Side-chain substitutions in a minibinder against a gamma-glutamylcyclotransferase family protein

The target is a gamma-glutamylcyclotransferase family protein from Cytophagales.

Target sequence: MSEYLFTYGTLMKGFDNPFARILQDASEYAGDGHFPGLLYLVSWYPGAVYLEQNPSKVYGEIYKLSEQKELLKQLDEYEDVFEDEKESLYLRKVVPVTRTDGKIIHCWAYLYNQQVHDLPVIPEGDFKKISL

Starting binder sequence: SFEEKRRRLRRMVVRMRLKALSFLGWYKAQLIEELGPGEGERVAEIVAAQAEKAFAAFLAEVREKLRKVDEAEERERRERQ

Predicted starting complex, target first:
Amino acid sequence: MSEYLFTYGTLMKGFDNPFARILQDASEYAGDGHFPGLLYLVSWYPGAVYLEQNPSKVYGEIYKLSEQKELLKQLDEYEDVFEDEKESLYLRKVVPVTRTDGKIIHCWAYLYNQQVHDLPVIPEGDFKKISL
Amino acid sequence: SFEEKRRRLRRMVVRMRLKALSFLGWYKAQLIEELGPGEGERVAEIVAAQAEKAFAAFLAEVREKLRKVDEAEERERRERQ
Repeated sequence: MSEYLFTYGTLMKGFDNPFARILQDASEYAGDGHFPGLLYLVSWYPGAVYLEQNPSKVYGEIYKLSEQKELLKQLDEYEDVFEDEKESLYLRKVVPVTRTDGKIIHCWAYLYNQQVHDLPVIPEGDFKKISL
Repeated sequence: SFEEKRRRLRRMVVRMRLKALSFLGWYKAQLIEELGPGEGERVAEIVAAQAEKAFAAFLAEVREKLRKVDEAEERERRERQ
């Protein structure tokens, strides 16, 4: 099981909510990174899909988790991860993340689990570069 | 269970609201940094108004789903009489 979480949305630094605070209190920032995929705009929050061969990247932040089991249980609530995967907004999966120094770290990530077909793509792959 | 479905729908509202407010707060800060306090705040108010309309539409959708859960429960209860 990975000790790392990769975040690309409202759990990143600069976003103010109780779950981002819980993450900050129970983890240590371990750098910026990306994985191959597409980042979609889902209303006022992002959703990413992992696409191993995709030339586009999803950019975000890596955190080393202190109390991984309890922390991930709480973050699953924020991301609406249910036992019934079909009803889940996101699925928590392990993906290979390339850190900015080139090191590959296998991280937990919340991957969007609903239809993306009609959603706009965020072309930069970076939620902090969104322009409305 | 029907109560579990209701609980999930209500939690979705809370979580959607948290995500939206978190983004709006962050985006306002970006607009203020980029455009200055006056113009940044003015643009942030426009974005927030758009988000409020979208949230109202989402709430209406959730209310419809809750109504369908109530109907399904009532149908099941009548079938067990």

All structures and binding effects described here are predicted by computation, and none is measured in a laboratory.

Does binding go up, go down or stay flat with asparagine in place of the binder's Lys19 and leucine in place of Phe23, both in its first helix? Far down, the prediction says. Asn19 hydrogen-bonds to target Thr10 and Tyr78 but lacks lysine's salt bridge to Glu79. Leu23 still meets target Phe127 and Ile130 but loses Trp44 and Leu132. Either shorter side chain could be responsible, and the starting design remains the current lead.

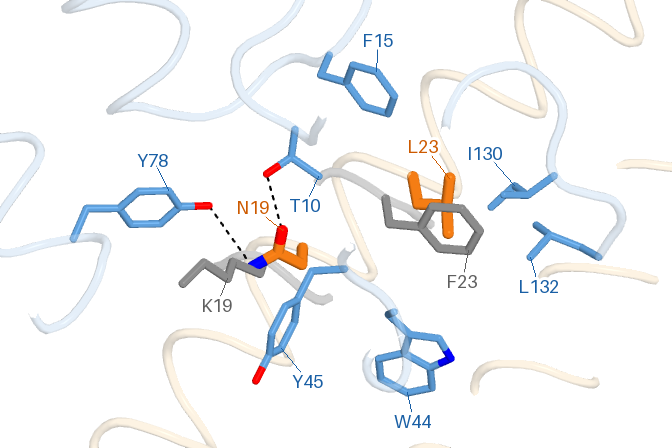
Asparagine in place of Lys19 and leucine in place of Phe23 near target Trp44, Tyr78 and Ile130, with old side chains gray, new ones orange and target residues blue. In every panel, a dashed line is a polar contact in that particular model; the description keeps to bonds found in a majority of the models.

What is the consequence of tyrosine in place of Arg8, early in the same helix? Predicted binding is essentially unaltered. Both side chains rest against target Phe82, so an aromatic ring seems to add little, and Arg8 stays.

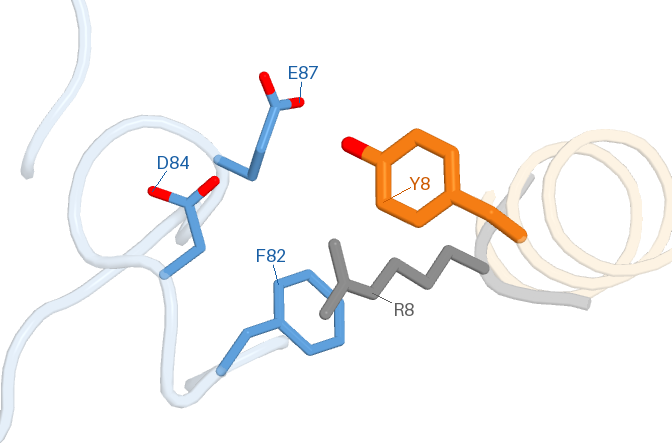
Tyrosine in place of Arg8, beside target Phe82, Asp84 and Glu87.

With only leucine in place of Lys19, does the binder gain or lose affinity? It is predicted to lose a great deal. Leucine still touches target Tyr45 and Tyr78, but a hydrocarbon side chain can neither hydrogen-bond to the Tyr78 backbone nor pair with Glu79, and the binder shifts position. Lysine's charged tip appears to matter, and it is retained.

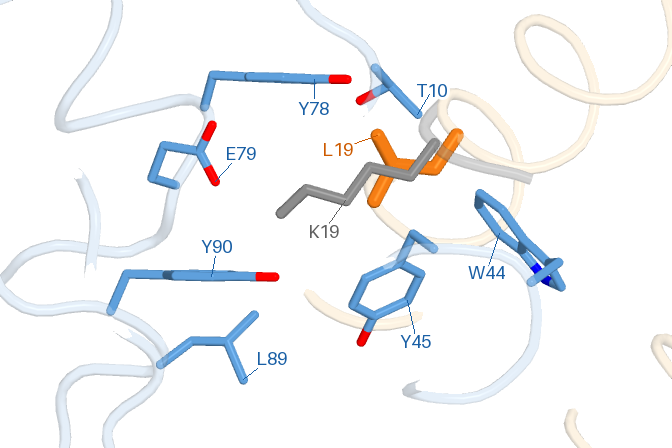
Leucine in place of Lys19, among target Tyr45, Tyr78 and Glu79.

Do asparagine in place of Arg8 and serine in place of Met12 make the association less stable? No, the modelled association becomes more stable, and this variant becomes the current lead. Asn8 keeps the contact with target Phe82, residue 12 only grazes target Asp80 before and after, and binder Met16 now reaches target Leu89. These small changes do not clearly explain the gain, and the step cannot separate the two substitutions.

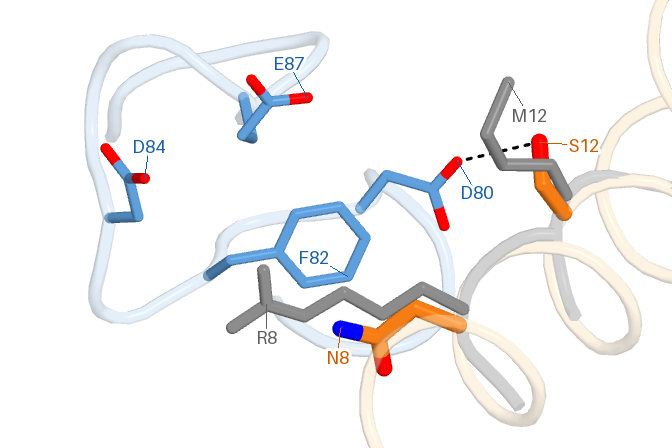
Asparagine in place of Arg8 and serine in place of Met12, near target Asp80 and Phe82.

Would arginine in place of both Leu18 and Tyr27, further along that helix, give a stronger or weaker binder? Weaker, by prediction, so neither is kept. Leu18 lies against target Pro18 and Phe19, whereas Arg18 merely brushes Phe19. Arg27 trades a hydrogen bond to the backbone of target Leu132 for bonds to those of Ile130 and Ser131. Lost hydrophobic packing is a plausible cause, though either arginine may contribute.

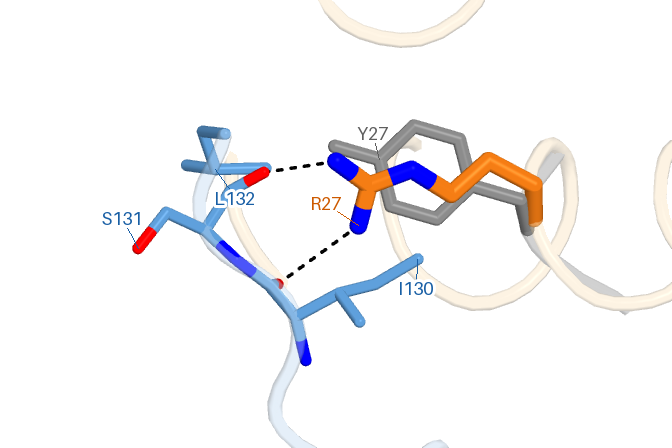
Arginine in place of Tyr27, beside target Ile130, Ser131 and Leu132.

Which way does binding move with glutamate in place of Met16? Up, in the computation, and Glu16 joins the current lead. Methionine leans on target Tyr45 and Leu89. Glutamate keeps the Tyr45 contact and adds hydrogen bonds to Ser43 and Tyr45, suggesting that this hydroxyl-bearing loop prefers a hydrogen-bond acceptor.

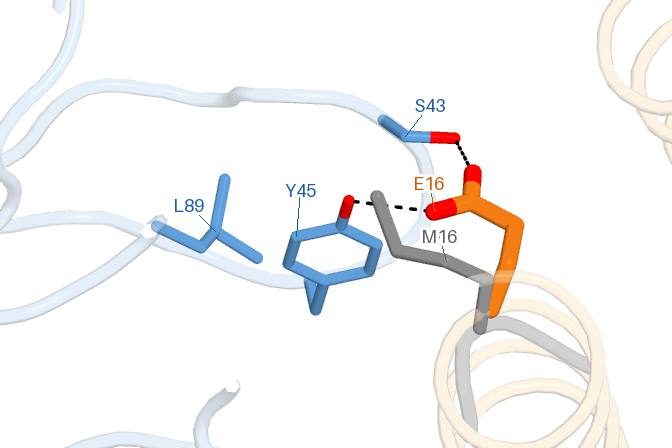
Glutamate in place of Met16, near target Ser43, Tyr45 and Leu89.

How would you sum up the effect of asparagine in place of Ser22? Reduced binding is predicted, and serine stays. Both residues touch target Thr10 and Asn17, but serine's hydrogen bonds to Asn17 and the Asp16 backbone give way to one with Tyr78. The small hydroxyl probably fits this loop better.

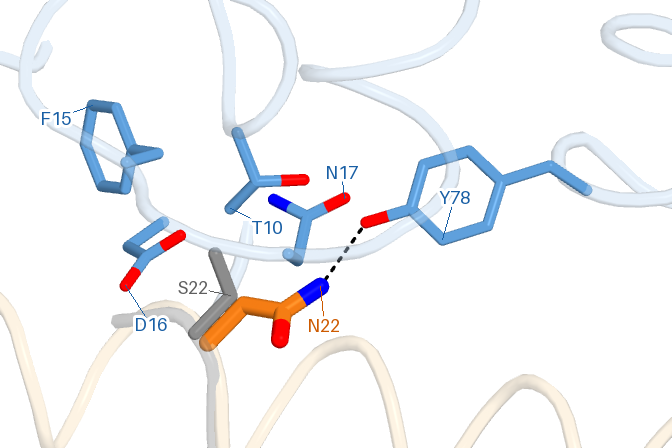
Asparagine in place of Ser22, among target Thr10, Asp16, Asn17 and Tyr78.

Is affinity gained or lost with arginine back in place of Asn8? Neither, as expected affinity is about the same, and Asn8 stays. Arginine keeps the contact with target Phe82 and adds a salt bridge to Asp84, to no evident benefit. This hints that the earlier paired gain owes more to Ser12.

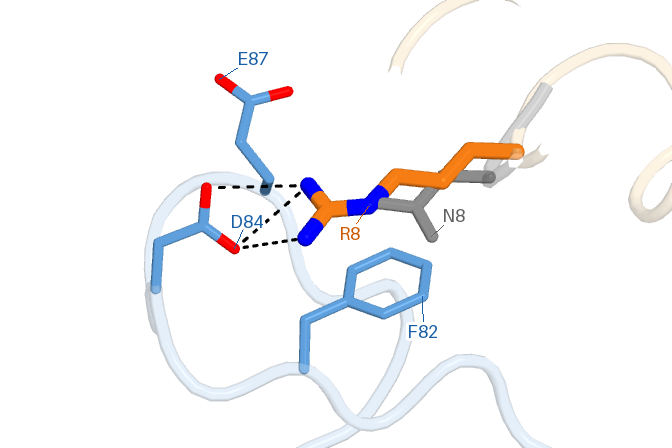
Arginine in place of Asn8, beside target Phe82 and Asp84.

Is the complex destabilized by proline in place of Ser22 together with glycine in place of Gln50, in the second helix? Yes, it is modelled as less stable, and both are dropped. Proline sits against the same target loop without serine's hydrogen bonds, while Gly50 nearly loses touch with target Trp44. Both residues also tend to weaken helices, so the cost may be shared.

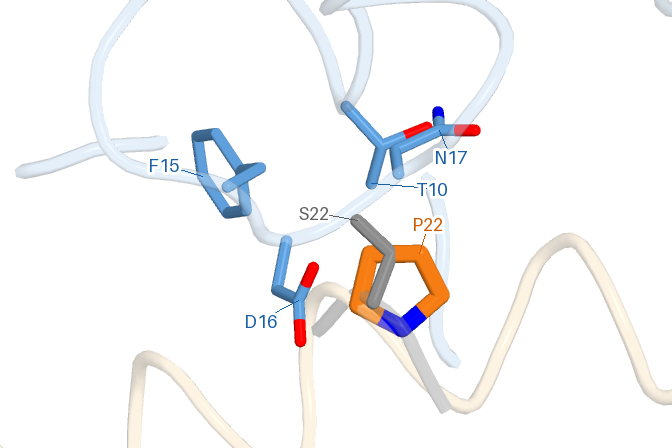
Proline in place of Ser22, against target Thr10, Phe15, Asp16 and Asn17.

Would you call the binder stronger or weaker with methionine in place of Arg15? Stronger, as computed, and Met15 enters the current lead. Arginine hydrogen-bonds to target Tyr45 and pairs with Asp80, whereas methionine settles against Phe19, Glu77 and Tyr78, a partly aromatic patch that likely suits a flexible nonpolar chain. Neighbors adjust too: binder Arg11 pairs with target Glu77 and binder Ser12 bonds to target Asp80. Binder Glu16 loses its bond to target Ser43, and binder Lys19 exchanges its Glu79 salt bridge for a bond to the Tyr78 backbone.

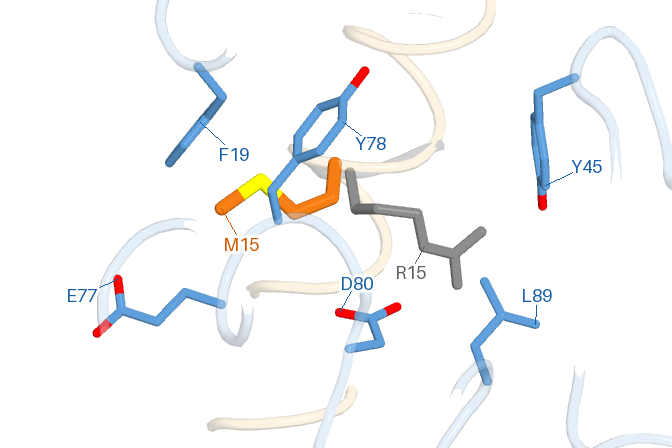
Methionine in place of Arg15, near target Phe19, Glu77, Tyr78 and Asp80.

Up, down or flat with tyrosine in place of Lys19 and leucine in place of Ser22? Predicted binding goes far down, and the current lead stands. No reliable bound arrangement emerges, so the new contacts are unknown. Both substitutions put bulkier groups where hydrogen bonds to the target backbone had formed, which may spoil the fit.

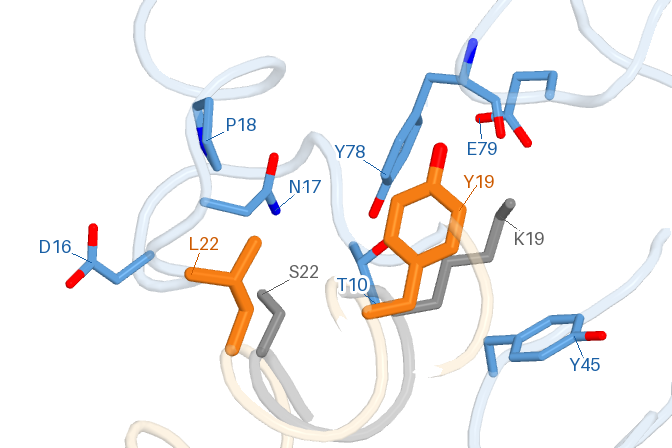
Tyrosine in place of Lys19 and leucine in place of Ser22, laid onto the earlier pose near target Asp16, Asn17 and Tyr78.

What follows from phenylalanine in place of Met15 and histidine in place of Ser22? Greatly reduced binding is expected, and neither is kept. Phe15 touches the same target residues as methionine, while His22 meets target Asp16 and Asn17 without serine's hydrogen bonds. That points toward position 22, although this step does not clear phenylalanine.

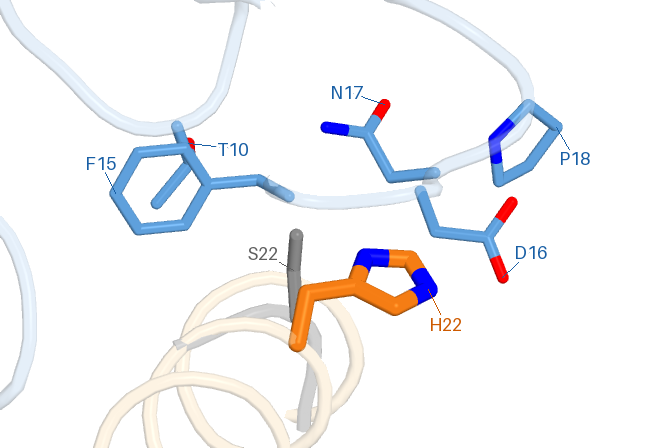
Histidine in place of Ser22, beside target Asp16, Asn17 and Pro18.

Now that Met15 is present, does asparagine in place of Ser22 gain or lose affinity? It again loses predicted affinity, and serine stays. This time the hydrogen bonds to target Asp16 and Asn17 survive, while packing moves from Thr10 to Phe15. Lost bonds therefore cannot be the whole explanation, and size probably matters too.

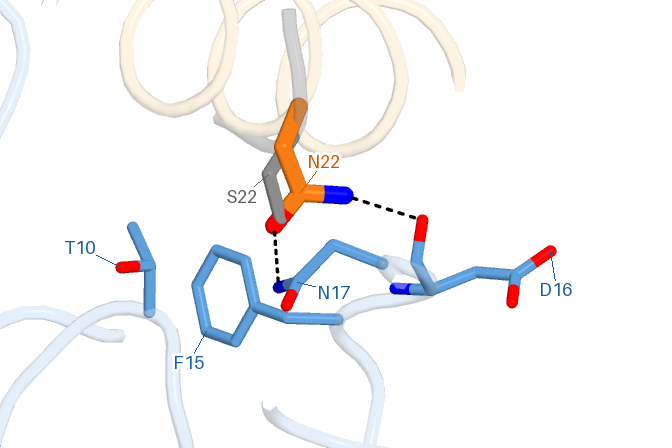
Asparagine in place of Ser22, near target Thr10, Phe15, Asp16 and Asn17.

Do glycine in place of Ala29 and glutamate in place of Ala49, one in each helix, loosen the association? No, computed stability is about the same. Neither position makes a lasting target contact before or after, and the current lead is unchanged.

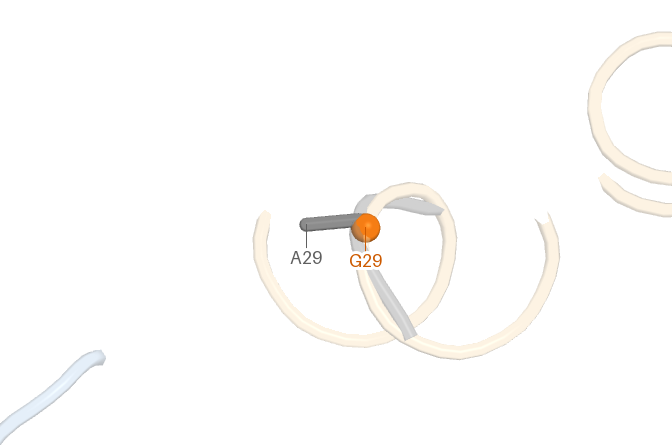
Glycine in place of Ala29, with no target residue close enough to draw.

Do arginine in place of Ala29 and glutamate in place of Gln50 make a stronger or weaker binder? Neither, since the prediction is comparable, and they are not carried forward. Arg29 gains a hydrogen bond to the backbone of target Gly14, and Glu50 rests on target Trp44 as glutamine does. An extra bond at the rim seems worth little.

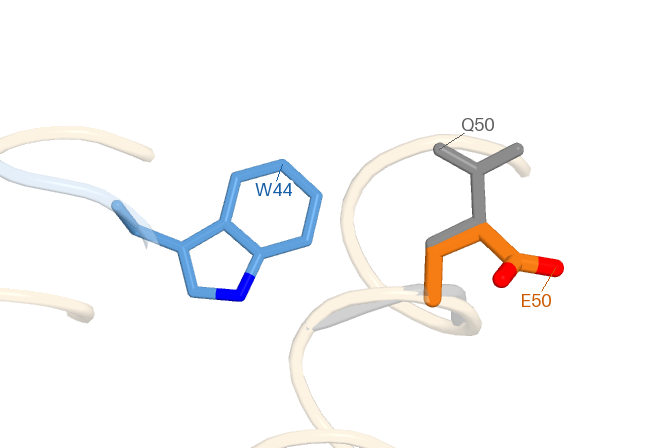
Glutamate in place of Gln50, beside target Trp44.

Where does binding go with glutamate in place of Met15? Far down in the prediction, with no dependable placement of the binder, so Met15 stays. A carboxylate would presumably sit poorly against target Phe19 and Tyr78 and be repelled by nearby Glu77, Glu79 and Asp80.

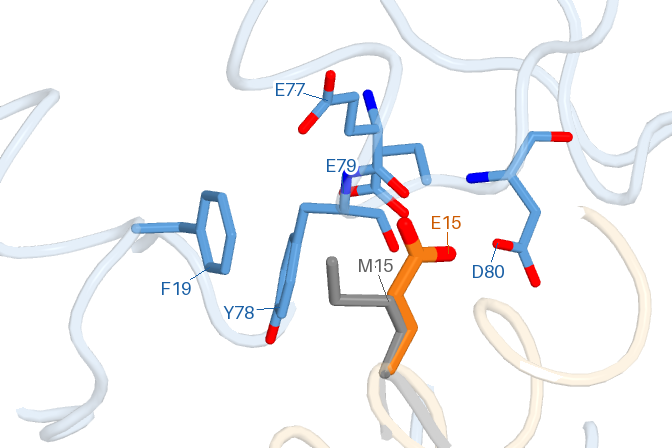
Glutamate in place of Met15, laid onto the earlier pose near target Phe19, Glu77, Tyr78 and Asp80.

The best design overall carries Asn8, Ser12, Met15 and Glu16, and is predicted to bind far better than the start, with a confidently modelled interface.

Final binder sequence: SFEEKRRNLRRSVVMERLKALSFLGWYKAQLIEELGPGEGERVAEIVAAQAEKAFAAFLAEVREKLRKVDEAEERERRERQ

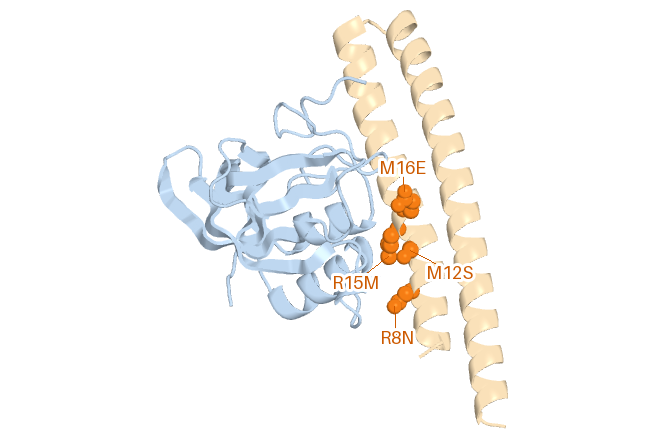
The whole final complex, with the target pale blue, the binder pale orange and side chains that differ from the start as orange spheres.

What, then, does this target want? Along the binder's first helix, the predictions favor methionine at 15 against target Phe19 and Tyr78, glutamate at 16 bonding to Tyr45, lysine at 19 beside Tyr78, a small serine at 22 against Asp16 and Asn17, and probably serine at 12. They also favor keeping the hydrophobic packing of binder Leu18, Phe23 and Tyr27, though these are changed only in paired substitutions. Binder Trp26 and the second helix's contacts with target Trp44 complete the interface, while positions 8, 29 and 49 appear tolerant. The predictions argue against a negative charge at 15, giving up lysine at 19, and larger residues at 22.